# Editing a minibinder against bacterial topoisomerase II

The binder covered a patch of β-sheet and an adjoining loop on bacterial topoisomerase II. This surface offered an exposed strand edge, histidines, some nonpolar side chains and several acidic groups.

Target sequence: MTNTLPTTPNPLAGHSVMQMLDVAMSAIIGDYDDTDLVPEWQWVKRMASHEHVGVKDDSAYEFTLNLAMELDVIPPALQPLLTAVQQAGVNYILFYND

Starting binder, 85 residues: GIYGVIKLNDTAEVDGVKIPLDILLKISKDEKEKIINVKATVNYKDLKGKKKYYEGKMKFPLTETLSQIIGMAKFLNVRYVKRNQ

Predicted structure:
């Protein structure tokens, strides 16, 4: 017999809690040289809702997908990740260049 | 449309050490591209005590409220500082 009755108010009730996965693109597709030549980067840059790039260096190069938005055809190399995060209920994926 | 300039103080925490951040955000709307442009200037001292300066460009959806813009900009700049120790 399981007893699941709550005894105290949930302090998160009524609040929006968002989950973000951050991941190096190289961890998904392997090493690469020029992001401009990587189809997965081209796709992420096109689909991203949020972008953050360093002005005079490349130490910040990151693009965030909002998984509630409609995405066009997902590159095959990214499909397992996108499926897993959707099943886990993750709201955003931040891809970064390392 | 331009939202303006916002000065912020924040903190990045790395291995239990707190690094204060001085952040300046310049925010503008681009109605044609349906984006909000944010240029961030971040000044801080790294874990070795060296003064650092970072300048980044961010683009957010035009639907973001000012509170959401500030929150995300702080998150991304704190993230930058943590990763660059």
């Amino acid at each position: 017999m399981t007893n699941t009755l709550p005894t105290t108010p949930n302090p998160l009730a009524g609040h929006s809690v968002m989950q973000m996965l951050d991941v190096a693109m190289s961890a998904i597709i392997g090493d690469y040289d020029d992001t401009d030549l990587v189809p997965e980067w081209q796709w992420v840059k096109r689909m991203a809702s949020h972008e953050h790039v360093g002005v005079k260096d490349d130490s910040a190069y990151e693009f965030t997908l909002n998984l509630a938005m409609e995405l066009d055809v997902i590159p095959p190399a990214l499909q397992p990740l996108l499926t897993a995060v959707q099943q886990a209920g993750v709201n955003y994926i931040l891809f970064y260049n390392d | 449309g331009i939202y303006g300039v916002i000065k912020l103080n924040d903190t990045a925490e790395v291995d239990g050490v707190k690094i204060p951040l001085d952040i300046l955000l310049k925010i503008s709307k681009d109605e044609k591209e349906k984006i909000i442009n944010v240029k961030a200037t971040v000044n801080y001292k790294d874990l070795k005590g060296k003064k650092k300066y970072y300048e980044g460009k961010m683009k957010f959806p035009l639907t973001e409220t000012l509170s959401q813009i500030i929150g995300m900009a702080k998150f991304l700049n704190v993230r930058y500082v943590k990763r660059n120790q």

The binder's fourth strand paired with the target's backbone at Glu51, Val53 and Val55, while its helix lay across the neighbouring sheet. All structures here were computed, and the binding outcomes were judged from those models rather than measured. Each step edited the current lead, meaning the best design so far, and was compared with it.

## 1. Asn84→Arg

Asn84, on the binder's helix, only grazed target Ser59. Arginine was predicted to be tolerated, with essentially no change, and was not kept. It formed a salt bridge and a hydrogen bond with target Asp58, but the cost of ordering a flexible side chain may have cancelled the benefit.

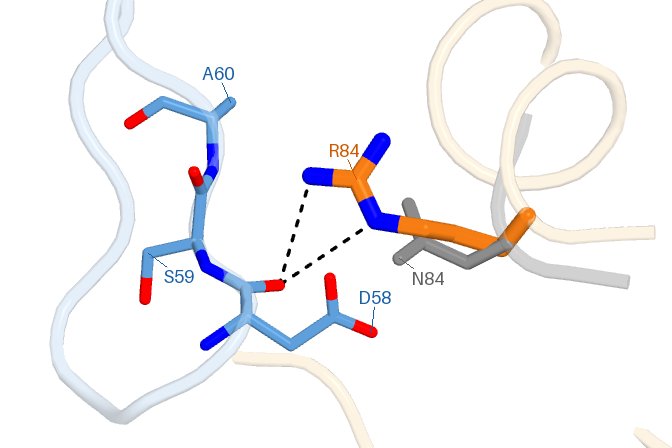
Asn84→Arg, with the old side chain gray, the new one orange, and target Asp58, Ser59 and Ala60 blue. These views use one predicted model apiece and draw its polar contacts as dashes; some don't hold up in repeat predictions, and the text doesn't count them.

## 2. Tyr54→Asn

Tyr54, on the binder's pairing strand, hydrogen-bonded to target His52 and rested against His52, Gly54 and Ala60. The edit was predicted to be severely damaging. No reliable binding pose emerged, perhaps because a short amide could not cover the same surface as the ring.

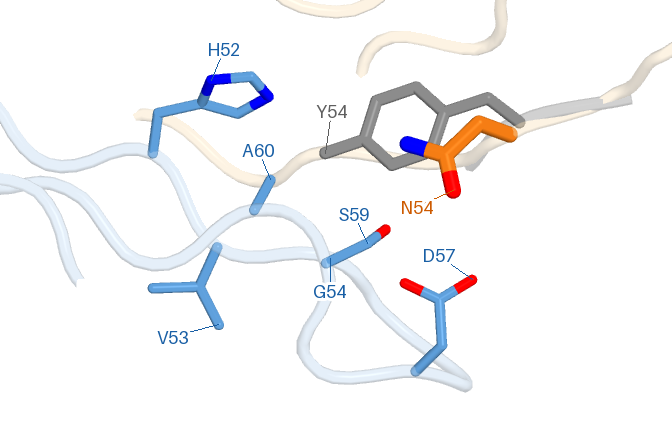
Tyr54→Asn overlaid on the earlier pose, near target His52, Gly54 and Ala60.

## 3. Leu76→Asn

From the binder's helix, Leu76 leaned on target His52. Asparagine was predicted to be very damaging, and the binder's placement became uncertain. The two side chains are similar in size, which suggests that polarity was the problem: an amide is costly to bury without hydrogen-bond partners.

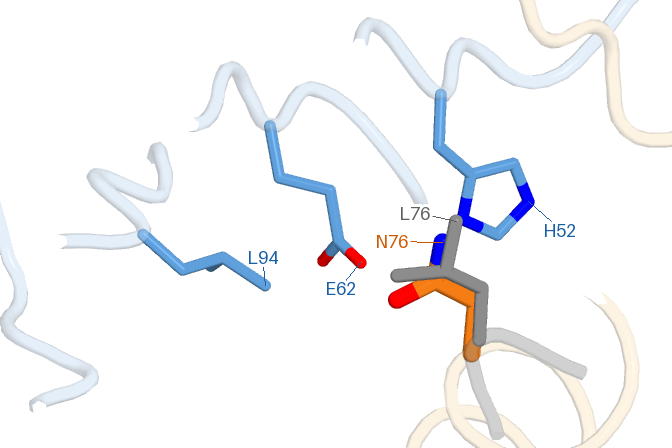
Leu76→Asn overlaid on the earlier pose, with target His52, Glu62 and Leu94.

## 4. Lys59→Ser

Binder Lys59 paired its backbone with target Glu51 and lay against that residue. The prediction marked serine as damaging, and gave no dependable complex. Serine can make the same backbone bond, so the loss probably involved lysine's long side chain or its positive charge beside the glutamate.

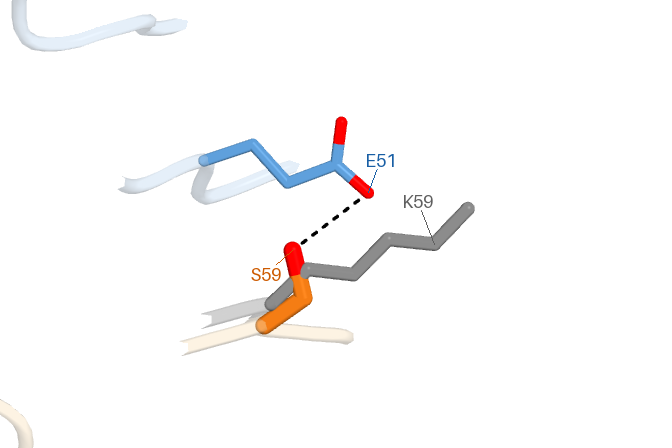
Lys59→Ser beside target Glu51.

## 5. Tyr80→Phe

Tyr80, on the binder's helix, touched Ser59 and Ala60 in the target's loop and hydrogen-bonded to Ser59. Removing its hydroxyl was predicted to be advantageous, and this variant became the current lead. Phenylalanine kept the packing without the hydrogen bond, which may not have repaid the cost of stripping water from the hydroxyl.

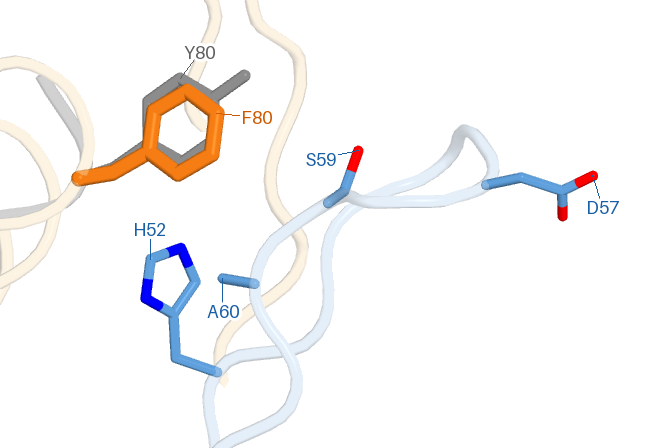
Tyr80→Phe with target His52, Ser59 and Ala60.

## 6. Tyr54→Ser

In the current lead, binder Tyr54 still hydrogen-bonded to target His52 and contacted His52, Gly54 and Ser59. Serine was predicted to be highly damaging. The binder could not be placed reliably, suggesting that a hydroxyl was of little use without the ring that positioned it.

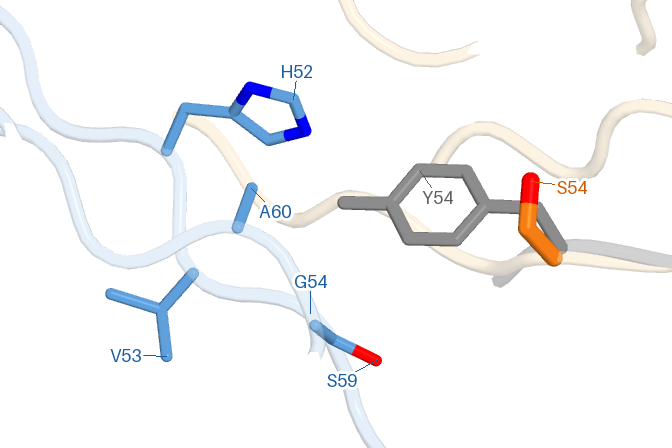
Tyr54→Ser overlaid on the earlier pose, near target His52, Gly54 and Ser59.

## 7. Met58→Asp + Arg83→Met

On the binder, strand residue Met58 touched target His52, and helix residue Arg83 touched target Tyr96. Together the edits were predicted to be severely damaging, leaving no trustworthy pose. A carboxylate in a packed position on an already acidic surface is a plausible cause, but neither edit was tested alone.

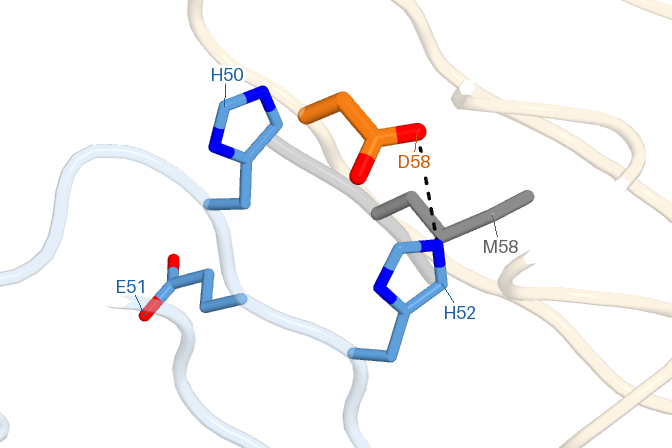
Met58→Asp with target His50, Glu51 and His52.

## 8. Leu76→Asn

This edit was repeated in the binder carrying Phe80, where Leu76 still met target His52. It was again predicted to be very damaging. The pose was uncertain in both backgrounds, supporting a need for a nonpolar side chain here.

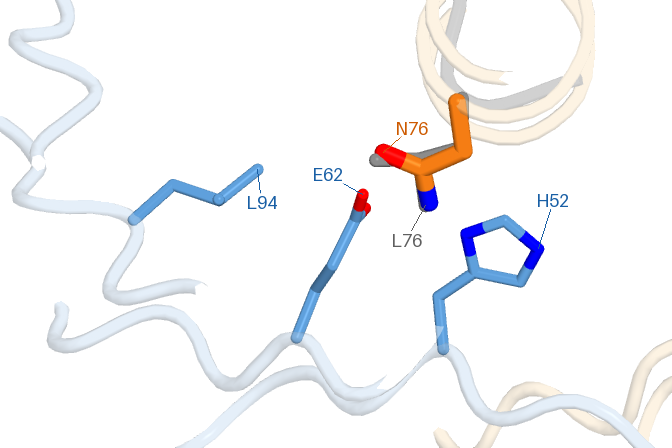
Leu76→Asn near target His52, Glu62 and Leu94.

## 9. Phe80→Asn + Arg83→Met

Binder Phe80 covered target Ser59 and Ala60, while Arg83 lay against target Tyr96. The pair came out as strongly damaging in the prediction. Met83 still touched Tyr96, whereas Asn80 traded the loop packing for a hydrogen bond to the backbone of Ser59. That trade may have been poor, although losing the charge of Arg83 could also have mattered.

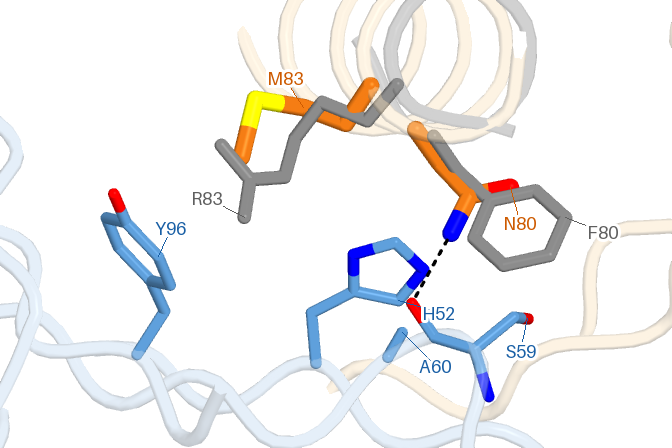
Phe80→Asn + Arg83→Met with target Ser59, Ala60 and Tyr96.

## 10. Phe75→Ile

Phe75, on the binder's helix, sat against target Met20. Isoleucine was predicted to be highly damaging. It made no consistent target contact, and an added contact between binder Tyr54 and target Ala60 did not compensate. The shorter, branched side chain probably lacked the reach and flat face that let an aromatic ring meet methionine.

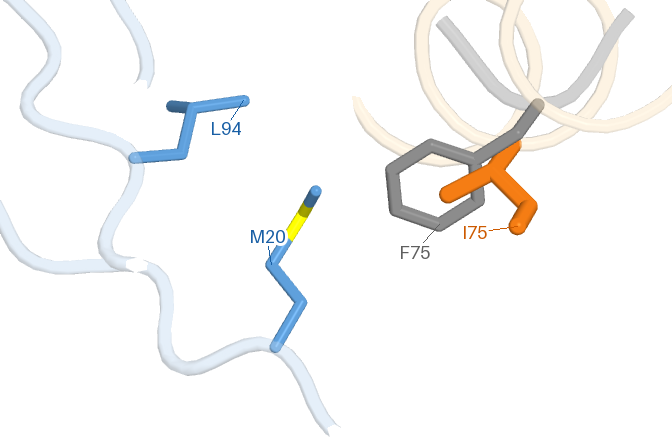
Phe75→Ile near target Met20 and Leu94.

## 11. Glu55→Met

Binder Glu55 paired backbones with target Val55 and also packed against it. Methionine was predicted to be severely damaging, with no dependable pose. The contacts do not explain this, since methionine could in principle make both.

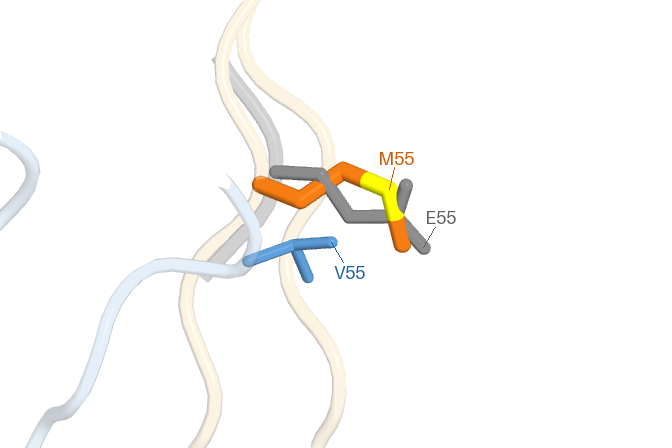
Glu55→Met overlaid on the earlier pose, beside target Val55.

## 12. Lys59→Asn

Binder Lys59 remained paired with target Glu51 and in contact with it. Asparagine was predicted to be very damaging, and the complex became uncertain. Like serine, it is short and neutral, so the result again pointed to length, positive charge or both.

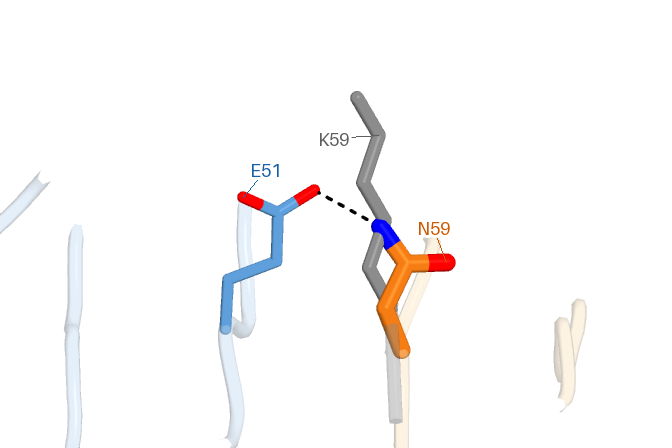
Lys59→Asn beside target Glu51.

## 13. Gly56→Ala

Gly56, within the binder's pairing strand, only brushed target His52, Val53 and Gly54. Adding a methyl group was predicted to be advantageous, so Ala56 joined Phe80 in the current lead.

Alanine's contacts stayed light, extending to target Val55. Nearby, binder Asn77 gained a hydrogen bond to target His52, while binder Tyr54 lost its bond to His52 and its packing on His52 and Gly54. Alanine is less flexible than glycine and may have steadied the strand, though the rearrangement could also have contributed.

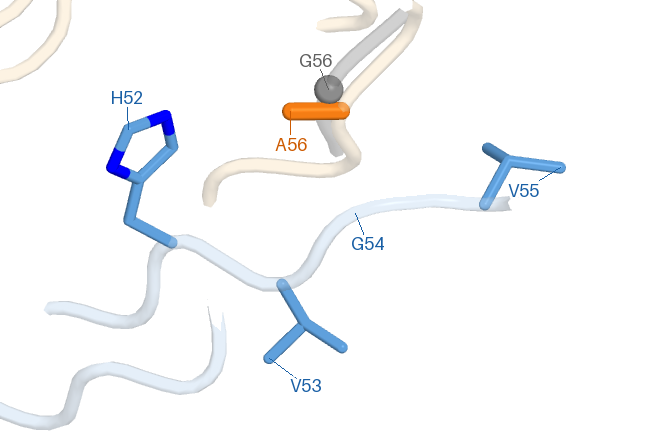
Gly56→Ala with target His52, Val53, Gly54 and Val55.

## 14. Phe75→Trp + Phe80→Arg

On the binder's helix, Phe75 met target Met20, and Phe80 met target Ser59 and Ala60. The combination was predicted to be advantageous, and both edits entered the current lead.

Trp75 kept the Met20 contact. Arg80 lay against target His52 and Ala60 and formed salt bridges with Asp58 and Glu62. Along the binder's strand, Tyr53 now reached target Lys56, and Tyr54 reached target Asp57 and Asp58. Binder Glu55 stopped packing against target Val55, and binder Arg83 lost a salt bridge to Glu62.

Arginine plausibly suited this site because its long stem could pack while its tip met the acids, and tryptophan offered methionine a broader face. The gain cannot be assigned to either edit alone.

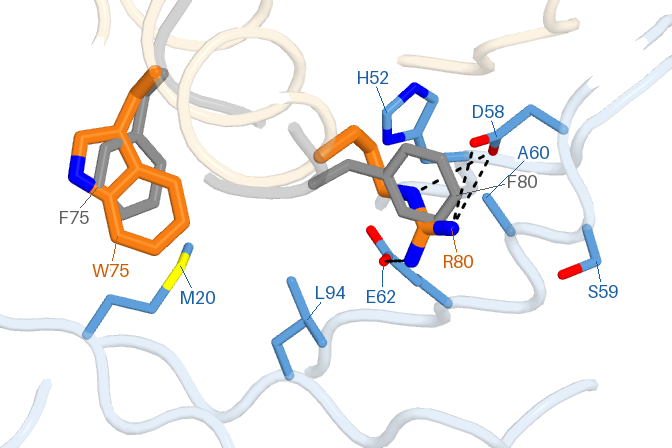
Phe75→Trp + Phe80→Arg with target Met20, His52, Asp58, Ala60 and Glu62.

## 15. Arg80→His

Binder Arg80 bridged target Asp58 and Glu62 while touching His52 and Ala60. The prediction for histidine was strongly damaging. It contacted target His52, Ser59 and Ala60 but made neither salt bridge, probably because it is shorter and mostly uncharged. The binder's strand also lost contacts with target Lys56 and Asp57, including a backbone hydrogen bond, although it regained packing against Val55.

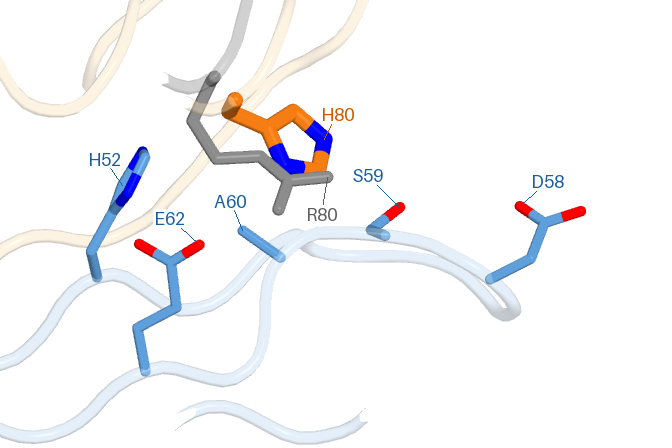
Arg80→His with target His52, Asp58, Ser59, Ala60 and Glu62.

## 16. Tyr54→Trp

Binder Tyr54 now rested on Asp57 and Asp58 in the target's loop. Tryptophan was predicted to be severely damaging and was not kept. It only skimmed Asp57, suggesting that the larger ring could not settle where tyrosine had.

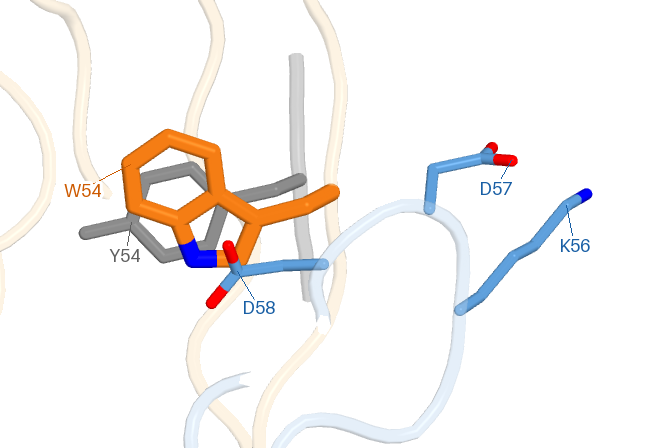
Tyr54→Trp near target Lys56, Asp57 and Asp58.

## The resulting design

The best design came from step 14 and carried Gly56→Ala + Phe75→Trp + Tyr80→Arg relative to the start. Its predicted binding ranked far above the starting design's, and its interface was modelled with confidence.

Final binder sequence: GIYGVIKLNDTAEVDGVKIPLDILLKISKDEKEKIINVKATVNYKDLKGKKKYYEAKMKFPLTETLSQIIGMAKWLNVRRVKRNQ

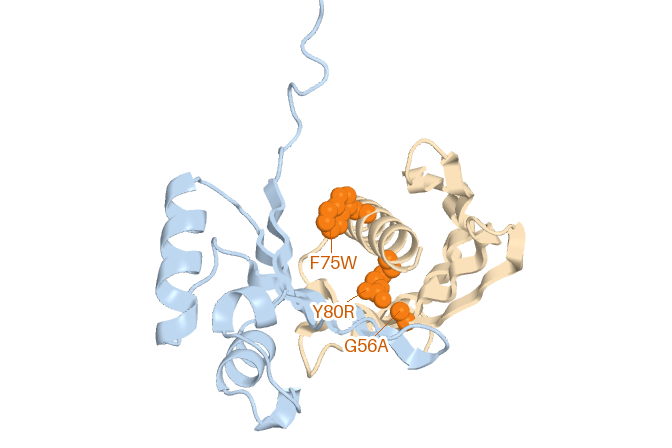
The final complex, with the target pale blue, the binder pale orange and the side chains that differ from the start as orange spheres.

## What this target wants from a binder

The predictions favored a binder strand paired through positions 55, 57 and 59 with the target's edge from Glu51 to Lys56. On that strand they preferred alanine over glycine at 56, a long, positive lysine at 59, and glutamate over methionine at 55. Position 54 appeared sensitive to shape, since tyrosine outranked both smaller polar residues and the larger tryptophan.

On the helix, the predictions favored an aromatic ring at 75 against target Met20, and nonpolar leucine at 76. At 80, phenylalanine outranked tyrosine, and the best design used arginine, alongside Trp75, to reach target Asp58 and Glu62. Binder Arg79 also bridged target Asp22 and Glu62, but was never varied. Binder Met58 and Arg83 seem worth keeping, though they were changed only in paired edits.

The edits to avoid were mostly those that put short or polar side chains in place of long or well-packed ones. An extra polar contact was no guarantee either: the salt bridge from position 84 brought no predicted gain.